# Recognizing a Mixed Surface on a Rubredoxin-Like Domain-Containing Protein

A protein surface that mixes oily and charged groups poses two chemical problems at once. Nonpolar side chains need close-fitting partners, while polar groups need compensation for any water they give up. The site considered here, on a rubredoxin-like domain-containing protein, spreads both kinds of group across helices, a strand and loops.

Target sequence: MNEYKLYKCQICGDPYLGDDAPINCPYCGAKKHYFVDAHDYVNKFEQENNFSREEQDNFKAALDIEIGNASFYKAAAESSAEDIHKWLFKALMKVESEHASIFSKHLKIIKPALFDVEASTDGEVNLQESHRREQIAIESYREFAEAATSPRAREVFSALVEIENDHLGLED

Starting binder, a 65-residue minibinder: ESRLERIIRVLARIGGPRYLRFNSALRRAARALERGEPVSDDDAADVIMFLMGHPDVLARVEREL

Here is the predicted structure of the unmutated complex.
Amino acid sequence: MNEYKLYKCQICGDPYLGDDAPINCPYCGAKKHYFVDAHDYVNKFEQENNFSREEQDNFKAALDIEIGNASFYKAAAESSAEDIHKWLFKALMKVESEHASIFSKHLKIIKPALFDVEASTDGEVNLQESHRREQIAIESYREFAEAATSPRAREVFSALVEIENDHLGLED
Amino acid sequence: ESRLERIIRVLARIGGPRYLRFNSALRRAARALERGEPVSDDDAADVIMFLMGHPDVLARVEREL
Repeated sequence: MNEYKLYKCQICGDPYLGDDAPINCPYCGAKKHYFVDAHDYVNKFEQENNFSREEQDNFKAALDIEIGNASFYKAAAESSAEDIHKWLFKALMKVESEHASIFSKHLKIIKPALFDVEASTDGEVNLQESHRREQIAIESYREFAEAATSPRAREVFSALVEIENDHLGLED
Repeated sequence: ESRLERIIRVLARIGGPRYLRFNSALRRAARALERGEPVSDDDAADVIMFLMGHPDVLARVEREL
């Protein structure tokens, strides 16, 4: 018995319509357990989160990481010689841009524009740079999750650690 | 024809209305291939994002390639 339901991702807020929640959010990459029936969704961007100054600074640092990575992926998609690399890096750019939106919404600012970055025409070189950037993001977000004092900041940074680890697995 | 394009054709065949109704990039990509047209880079990227969220679907499709 297939019943289509509207789900929402608690991490990014994006909707998903299907017979079950997806294994990963197709927008931000968050794991299935972050999905709820849309009727149970709590808009955690609009709730009182009471972020500490350290948490706000960590959101700003995370936003810089995500904009930098999205900017690199845009350049890698444009520069890579092979179509499969172009498509992969464009997909990663869209995911990192979604992460930047999460942080911008919590900071209550307009998401910064992407900037020019140099990338290789060799997609394998770009994959190596992607791996380096993802490892830096993982290390930073683990630290930010451990430092978090609010439930929402801990939740967001913990989810992003998982997402960035998954990116390492997709780049082979 | 690329591997992704072959995947899109299989998805359109086996999943039809289920996937095409709820994923507009996949629907546009499938229609482009039916017309002998290239899939846009934006739509190809969005299909990859869908597959990243549905590894079970990808596994099923790969058995039919």

All structures and binding outcomes described here are computed predictions, not assay results. Each round applies one or two mutations to the baseline, the best design so far. The first baseline is the starting binder, which the model cannot place reliably on the target.

## Round 1: S2->W and M49->L

Together, S2->W in the binder's N-terminal loop and M49->L in its helix 4 are predicted to impair binding. One adds a large aromatic ring, and the other exchanges a flexible nonpolar chain for a branched one. Neither design docks reliably, so contacts offer no explanation. The baseline stays.

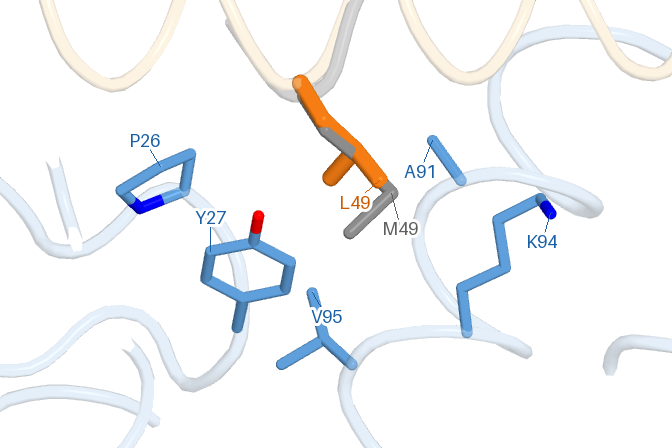
M49->L near target P26, Y27, A91, K94 and V95, with the old side chain gray, the new one orange and target residues blue. Here and below, any dashes link polar atoms that lie close in one sampled model; the text follows the consensus of the predictions, so the two can differ.

## Round 2: F22->I and G53->N

With F22->I in helix 2 and G53->N in helix 4, predicted affinity is lower. Position 22 remains hydrophobic, while position 53 acquires a polar side chain. The binder's placement is still uncertain, and neither mutation can be singled out. Both are dropped.

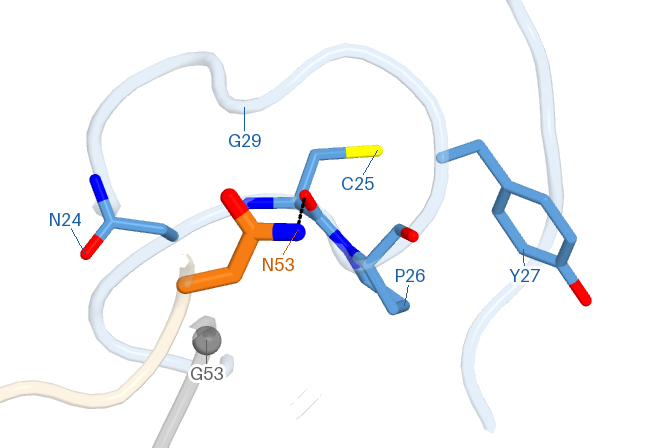
G53->N with target N24, C25, P26, Y27 and G29.

## Round 3: F22->T

On its own, F22->T is predicted to improve binding. The binder now takes a defined position, with T22 resting against target Y4 and L17. Threonine's small, partly polar side chain may fit where a phenyl ring cannot, although there is no reliable earlier structure for comparison. This design becomes the baseline.

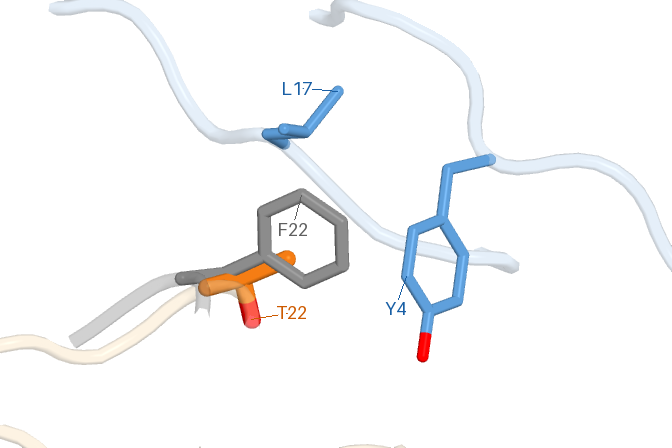
F22->T with target Y4 and L17.

## Round 4: D42->Y

D42->Y, in helix 4, is expected to reduce affinity sharply. The baseline's aspartate forms a salt bridge with target K90, whereas the variant has no dependable placement. A bulky, neutral tyrosine cannot supply the lysine's countercharge, which plausibly explains the loss. D42 is kept.

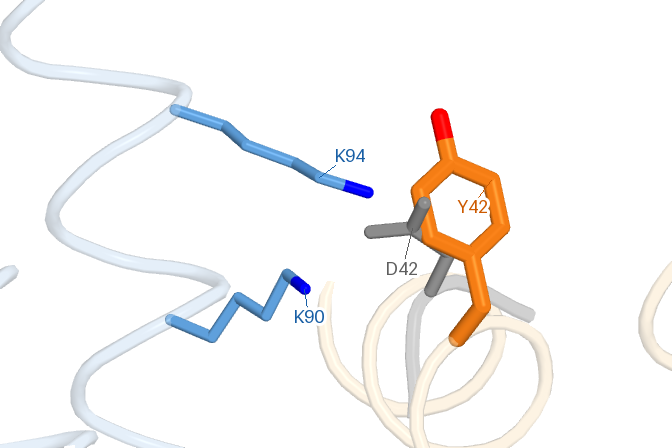
D42->Y with target K90 and K94.

## Round 5: S2->D and I48->K

Combining S2->D near the N terminus with I48->K in helix 4 leaves predicted affinity much lower. In the baseline, S2 touches target W87, and I48 lies against W87, L88 and A91. The variant's docking is unresolved. Either new charge could be costly beside this nonpolar patch, and the pair is discarded.

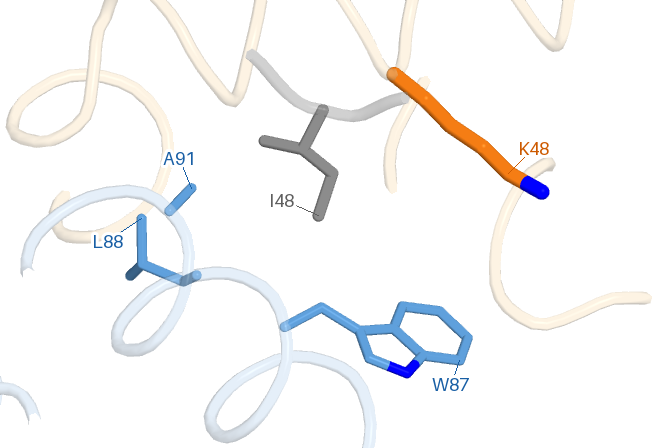
I48->K with target W87, L88 and A91.

## Round 6: R21->H

The helix 2 mutation R21->H is inferior by the score. Arginine lies against target Y4, but with histidine the complex becomes uncertain. The shorter, mostly neutral imidazole may be unable to cover the aromatic ring as arginine does. R21 remains.

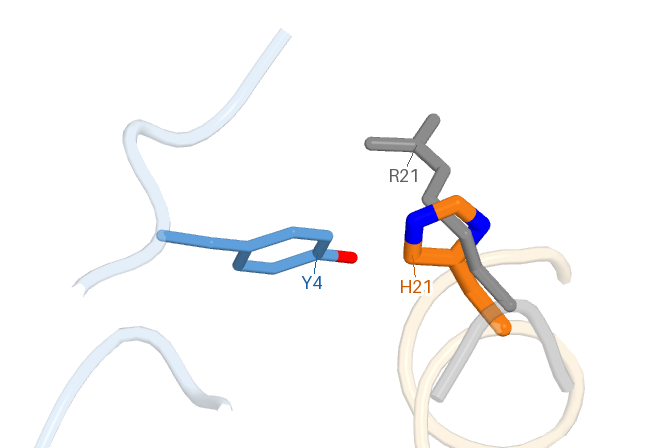
R21->H with target Y4.

## Round 7: D46->L

D46->L, in helix 4, is predicted to diminish binding greatly. D46 pairs with target K94 in a salt bridge, and the leucine variant has no trustworthy placement. Leucine suits a helix but offers nothing to an ammonium group, so the lost charge pair is a likely cause. The baseline is unchanged.

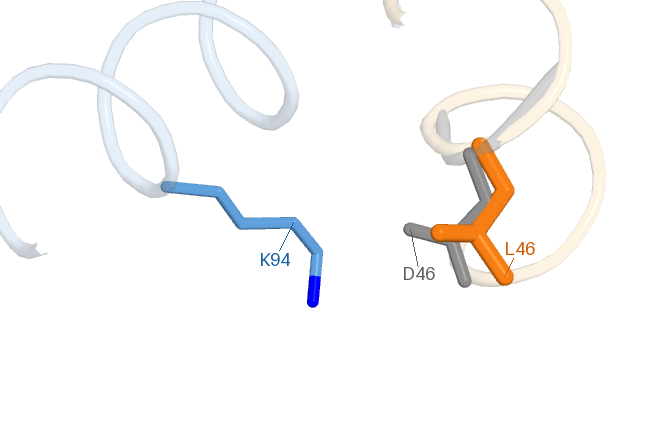
D46->L with target K94.

## Round 8: M52->A

Shortening a side chain late in helix 4 through M52->A is expected to reduce affinity. Methionine reaches target L170, while the alanine variant no longer docks convincingly. A lone methyl group is probably too short to span that gap. M52 stays.

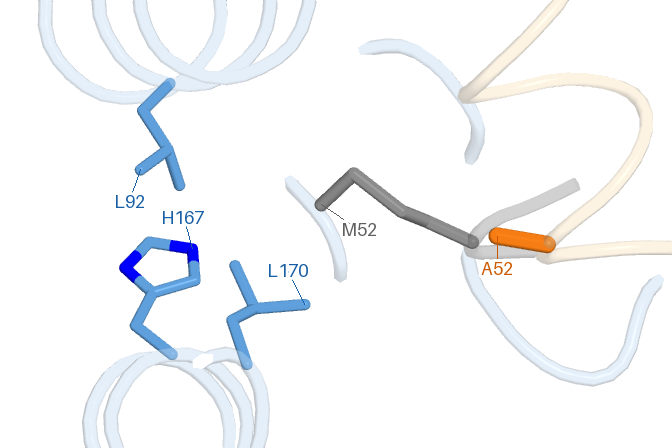
M52->A with target L92, H167 and L170.

## Round 9: T22->R and D41->Y

T22->R in helix 2 and D41->Y in helix 4 are together far inferior by the score. In the baseline, T22 meets target Y4 and L17, and D41 both touches and hydrogen-bonds to W87. The variant cannot be placed with confidence. Both replacements are larger and alter charge, so either could disturb the fit. Neither is retained.

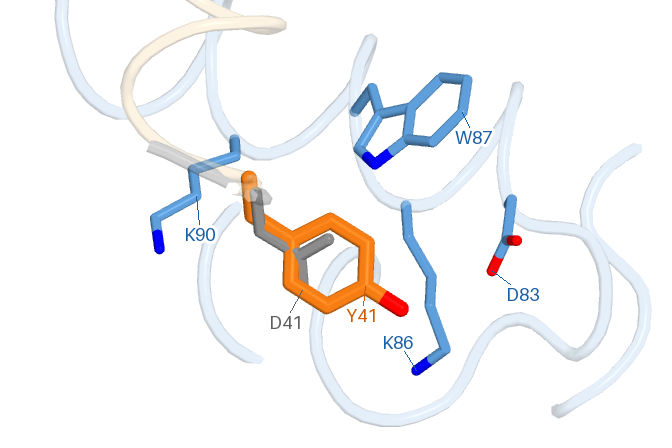
D41->Y, with the variant laid onto the earlier design's pose, beside target D83, K86, W87 and K90.

## Round 10: D42->S

With D42->S in helix 4, predicted affinity is lower. The baseline has a salt bridge to target K90 here, and the variant's position is uncertain. Since small serine and large tyrosine both fall short, the missing negative charge is the simplest shared explanation. Tyrosine's bulk may account for its steeper penalty. Aspartate is kept.

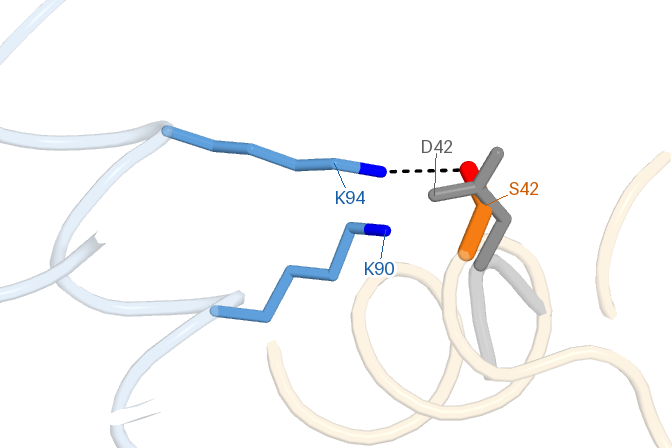
D42->S with target K90 and K94.

## Round 11: S24->P and M49->L

S24->P in helix 3, paired with M49->L in helix 4, is predicted to boost binding. Neither residue at position 24 makes a persistent target contact, and L49 touches target A91 and K94 just as methionine does. Proline might stiffen the backbone, or leucine might fit more snugly, but the contacts do not settle the matter. Round 1 tests M49->L with a different partner and baseline, so it isolates nothing. Both mutations enter the baseline.

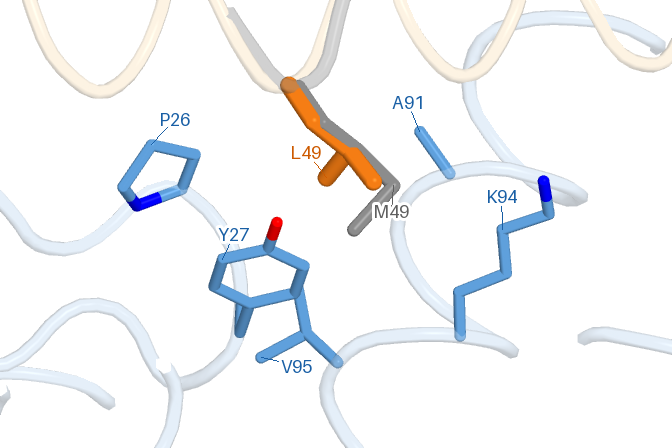
M49->L with target P26, Y27, A91, K94 and V95.

## Round 12: H54->Y and D56->E

H54->Y, in the loop after helix 4, and D56->E, in helix 5, are jointly predicted to impair binding severely. H54 hydrogen-bonds to target Y16 and nestles against Y16 and P22, while D56 touches I23. No reliable complex emerges for the variant. Both replacements lengthen a side chain and could upset this local geometry. The pair is dropped.

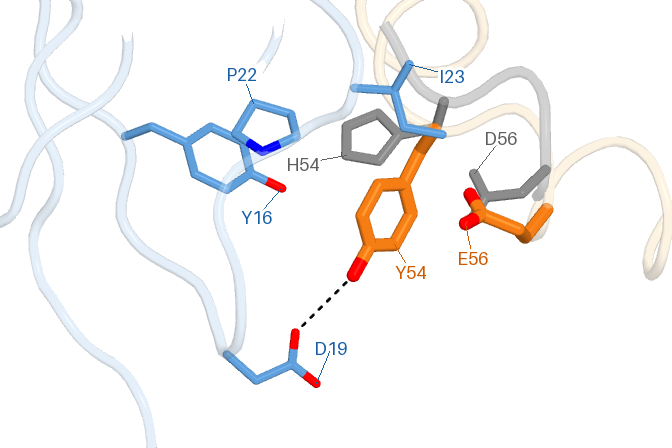
H54->Y and D56->E with target Y16, D19, P22 and I23.

## Round 13: D56->G

For D56->G alone, predicted affinity is much lower. Aspartate's contact with target I23 gives way to an unresolved placement. Glycine removes the side chain and loosens the backbone, so the cost may involve the shape of helix 5 as well as the contact. D56 remains.

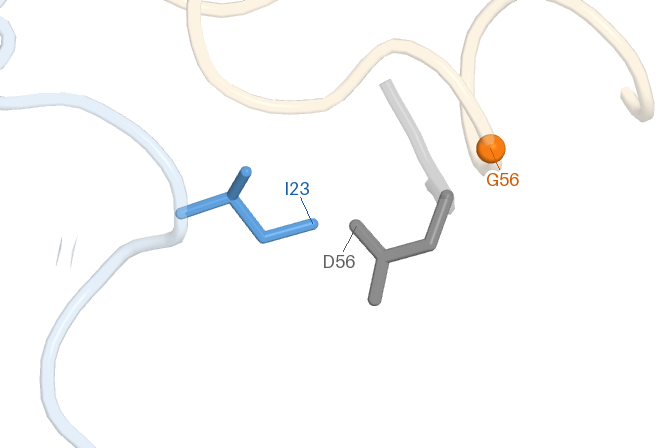
D56->G with target I23.

## Round 14: R18->F

R18->F, in helix 2, is predicted to diminish binding. Arginine makes a backbone hydrogen bond with target Y4 and a salt bridge with D19. Phenylalanine merely rests against Y4, and binder T22 also loses touch with target L17. Nonpolar contact appears to be a poor exchange for these polar links, and R18 is kept.

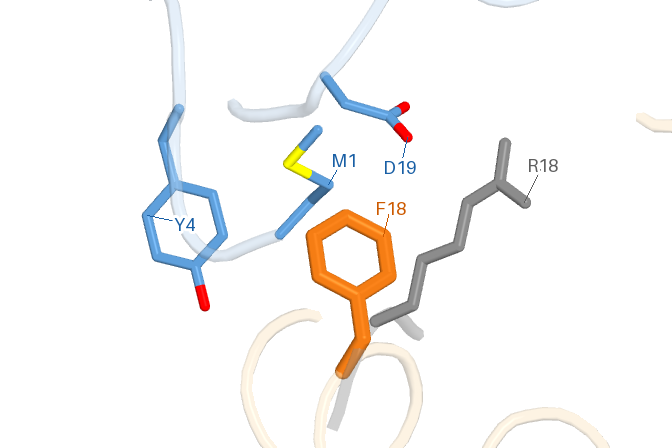
R18->F with target M1, Y4 and D19.

## Round 15: D42->Y

Applied to the present baseline, D42->Y is again expected to reduce affinity by a wide margin. The salt bridge to target K90 is lost along with any reliable docking. The round 11 mutations do not appear to relieve the need for a countercharge, and D42 stays.

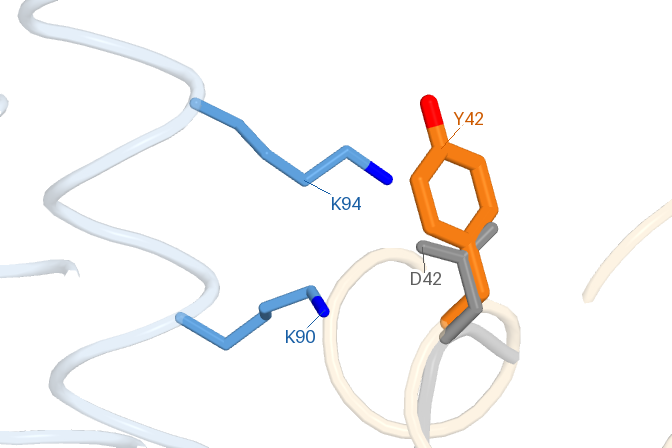
D42->Y with target K90 and K94.

## Round 16: M52->R

M52->R, in helix 4, is expected to enhance affinity substantially. Arginine preserves methionine's contact with target L170 and also reaches N24. Its long hydrocarbon stem and polar tip plausibly suit a spot between a leucine and an asparagine, a reach that alanine lacks.

Other contacts shift too. Binder L49 gains target V95, while I48 loses A91, D42 loses its salt bridge to K90, and G53 loses a backbone hydrogen bond to N24. The predicted gain may therefore reflect a resettling of the whole helix. R52 joins the baseline.

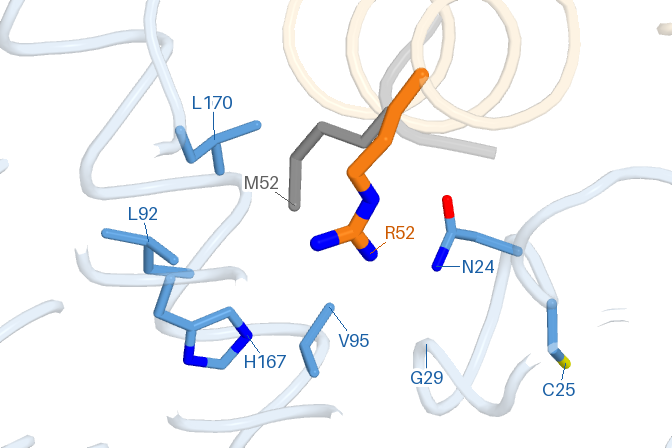
M52->R with target N24, C25, G29, L92, V95, H167 and L170.

## Round 17: L4->Y

L4->Y, in helix 1, leaves predicted affinity essentially unchanged. Leucine touches target W87, and tyrosine touches both W87 and I84. Binder I48 regains target A91, but the binder's S2, D42 and H54 lose their packing against W87, K90 and Y16, respectively. Gains and losses seem to cancel, so L4 is retained.

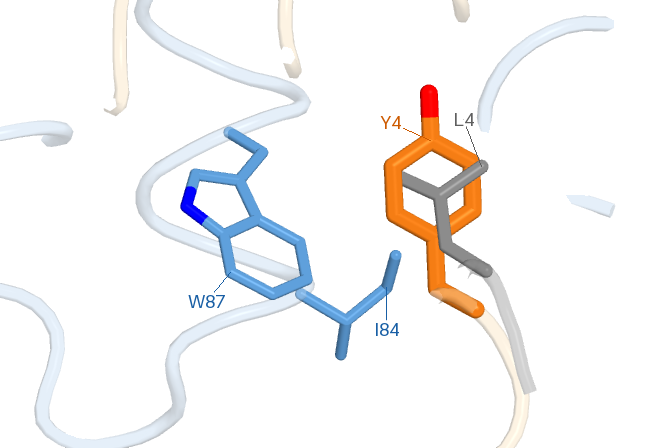
L4->Y with target I84 and W87.

## The final design

The best design is that of round 16, carrying F22->T, S24->P, M49->L and M52->R. Its predicted affinity is far higher than that of the starting binder, and its interface is modelled with confidence.

Final sequence: ESRLERIIRVLARIGGPRYLRTNPALRRAARALERGEPVSDDDAADVILFLRGHPDVLARVEREL

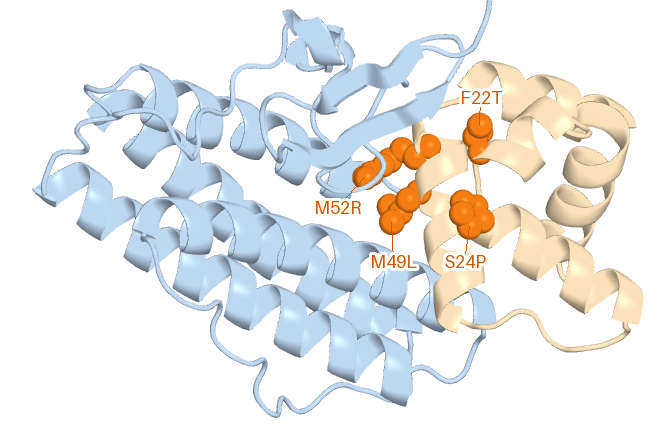
The whole final complex, with the target pale blue, the binder pale orange and the side chains that differ from the start as orange spheres.

## What this target wants from a binder

The predictions favor a nonpolar face on binder helix 4, bordered by acids. A44 and I48 cover target W87, helped by S2 and L4 and by a hydrogen bond from D41. A45 fits against target K90, A91 and K94, and L49 against A91 and V95. Aspartates are preferred at binder positions 42 and 46. In the final model both form salt bridges with target K94, and D42 also touches K90.

At binder position 52, the predictions favor a long side chain with a polar tip, arginine, spanning target L170 and N24. Just beyond it, binder G53 makes a backbone hydrogen bond with target I23, P55 rests against that same residue, and H54 engages Y16 and P22. On helix 2, arginine is favored at position 18, opposite target D19, and compact threonine at position 22, against Y4 and L17.

The predictions argue against neutralizing binder D42 or D46, trimming position 52 or 56, and exchanging R18 for phenylalanine or R21 for histidine. Adding charge at positions 2 and 48, or bulk at 22, 41, 54 and 56, is also suspect, though that evidence comes largely from paired mutations.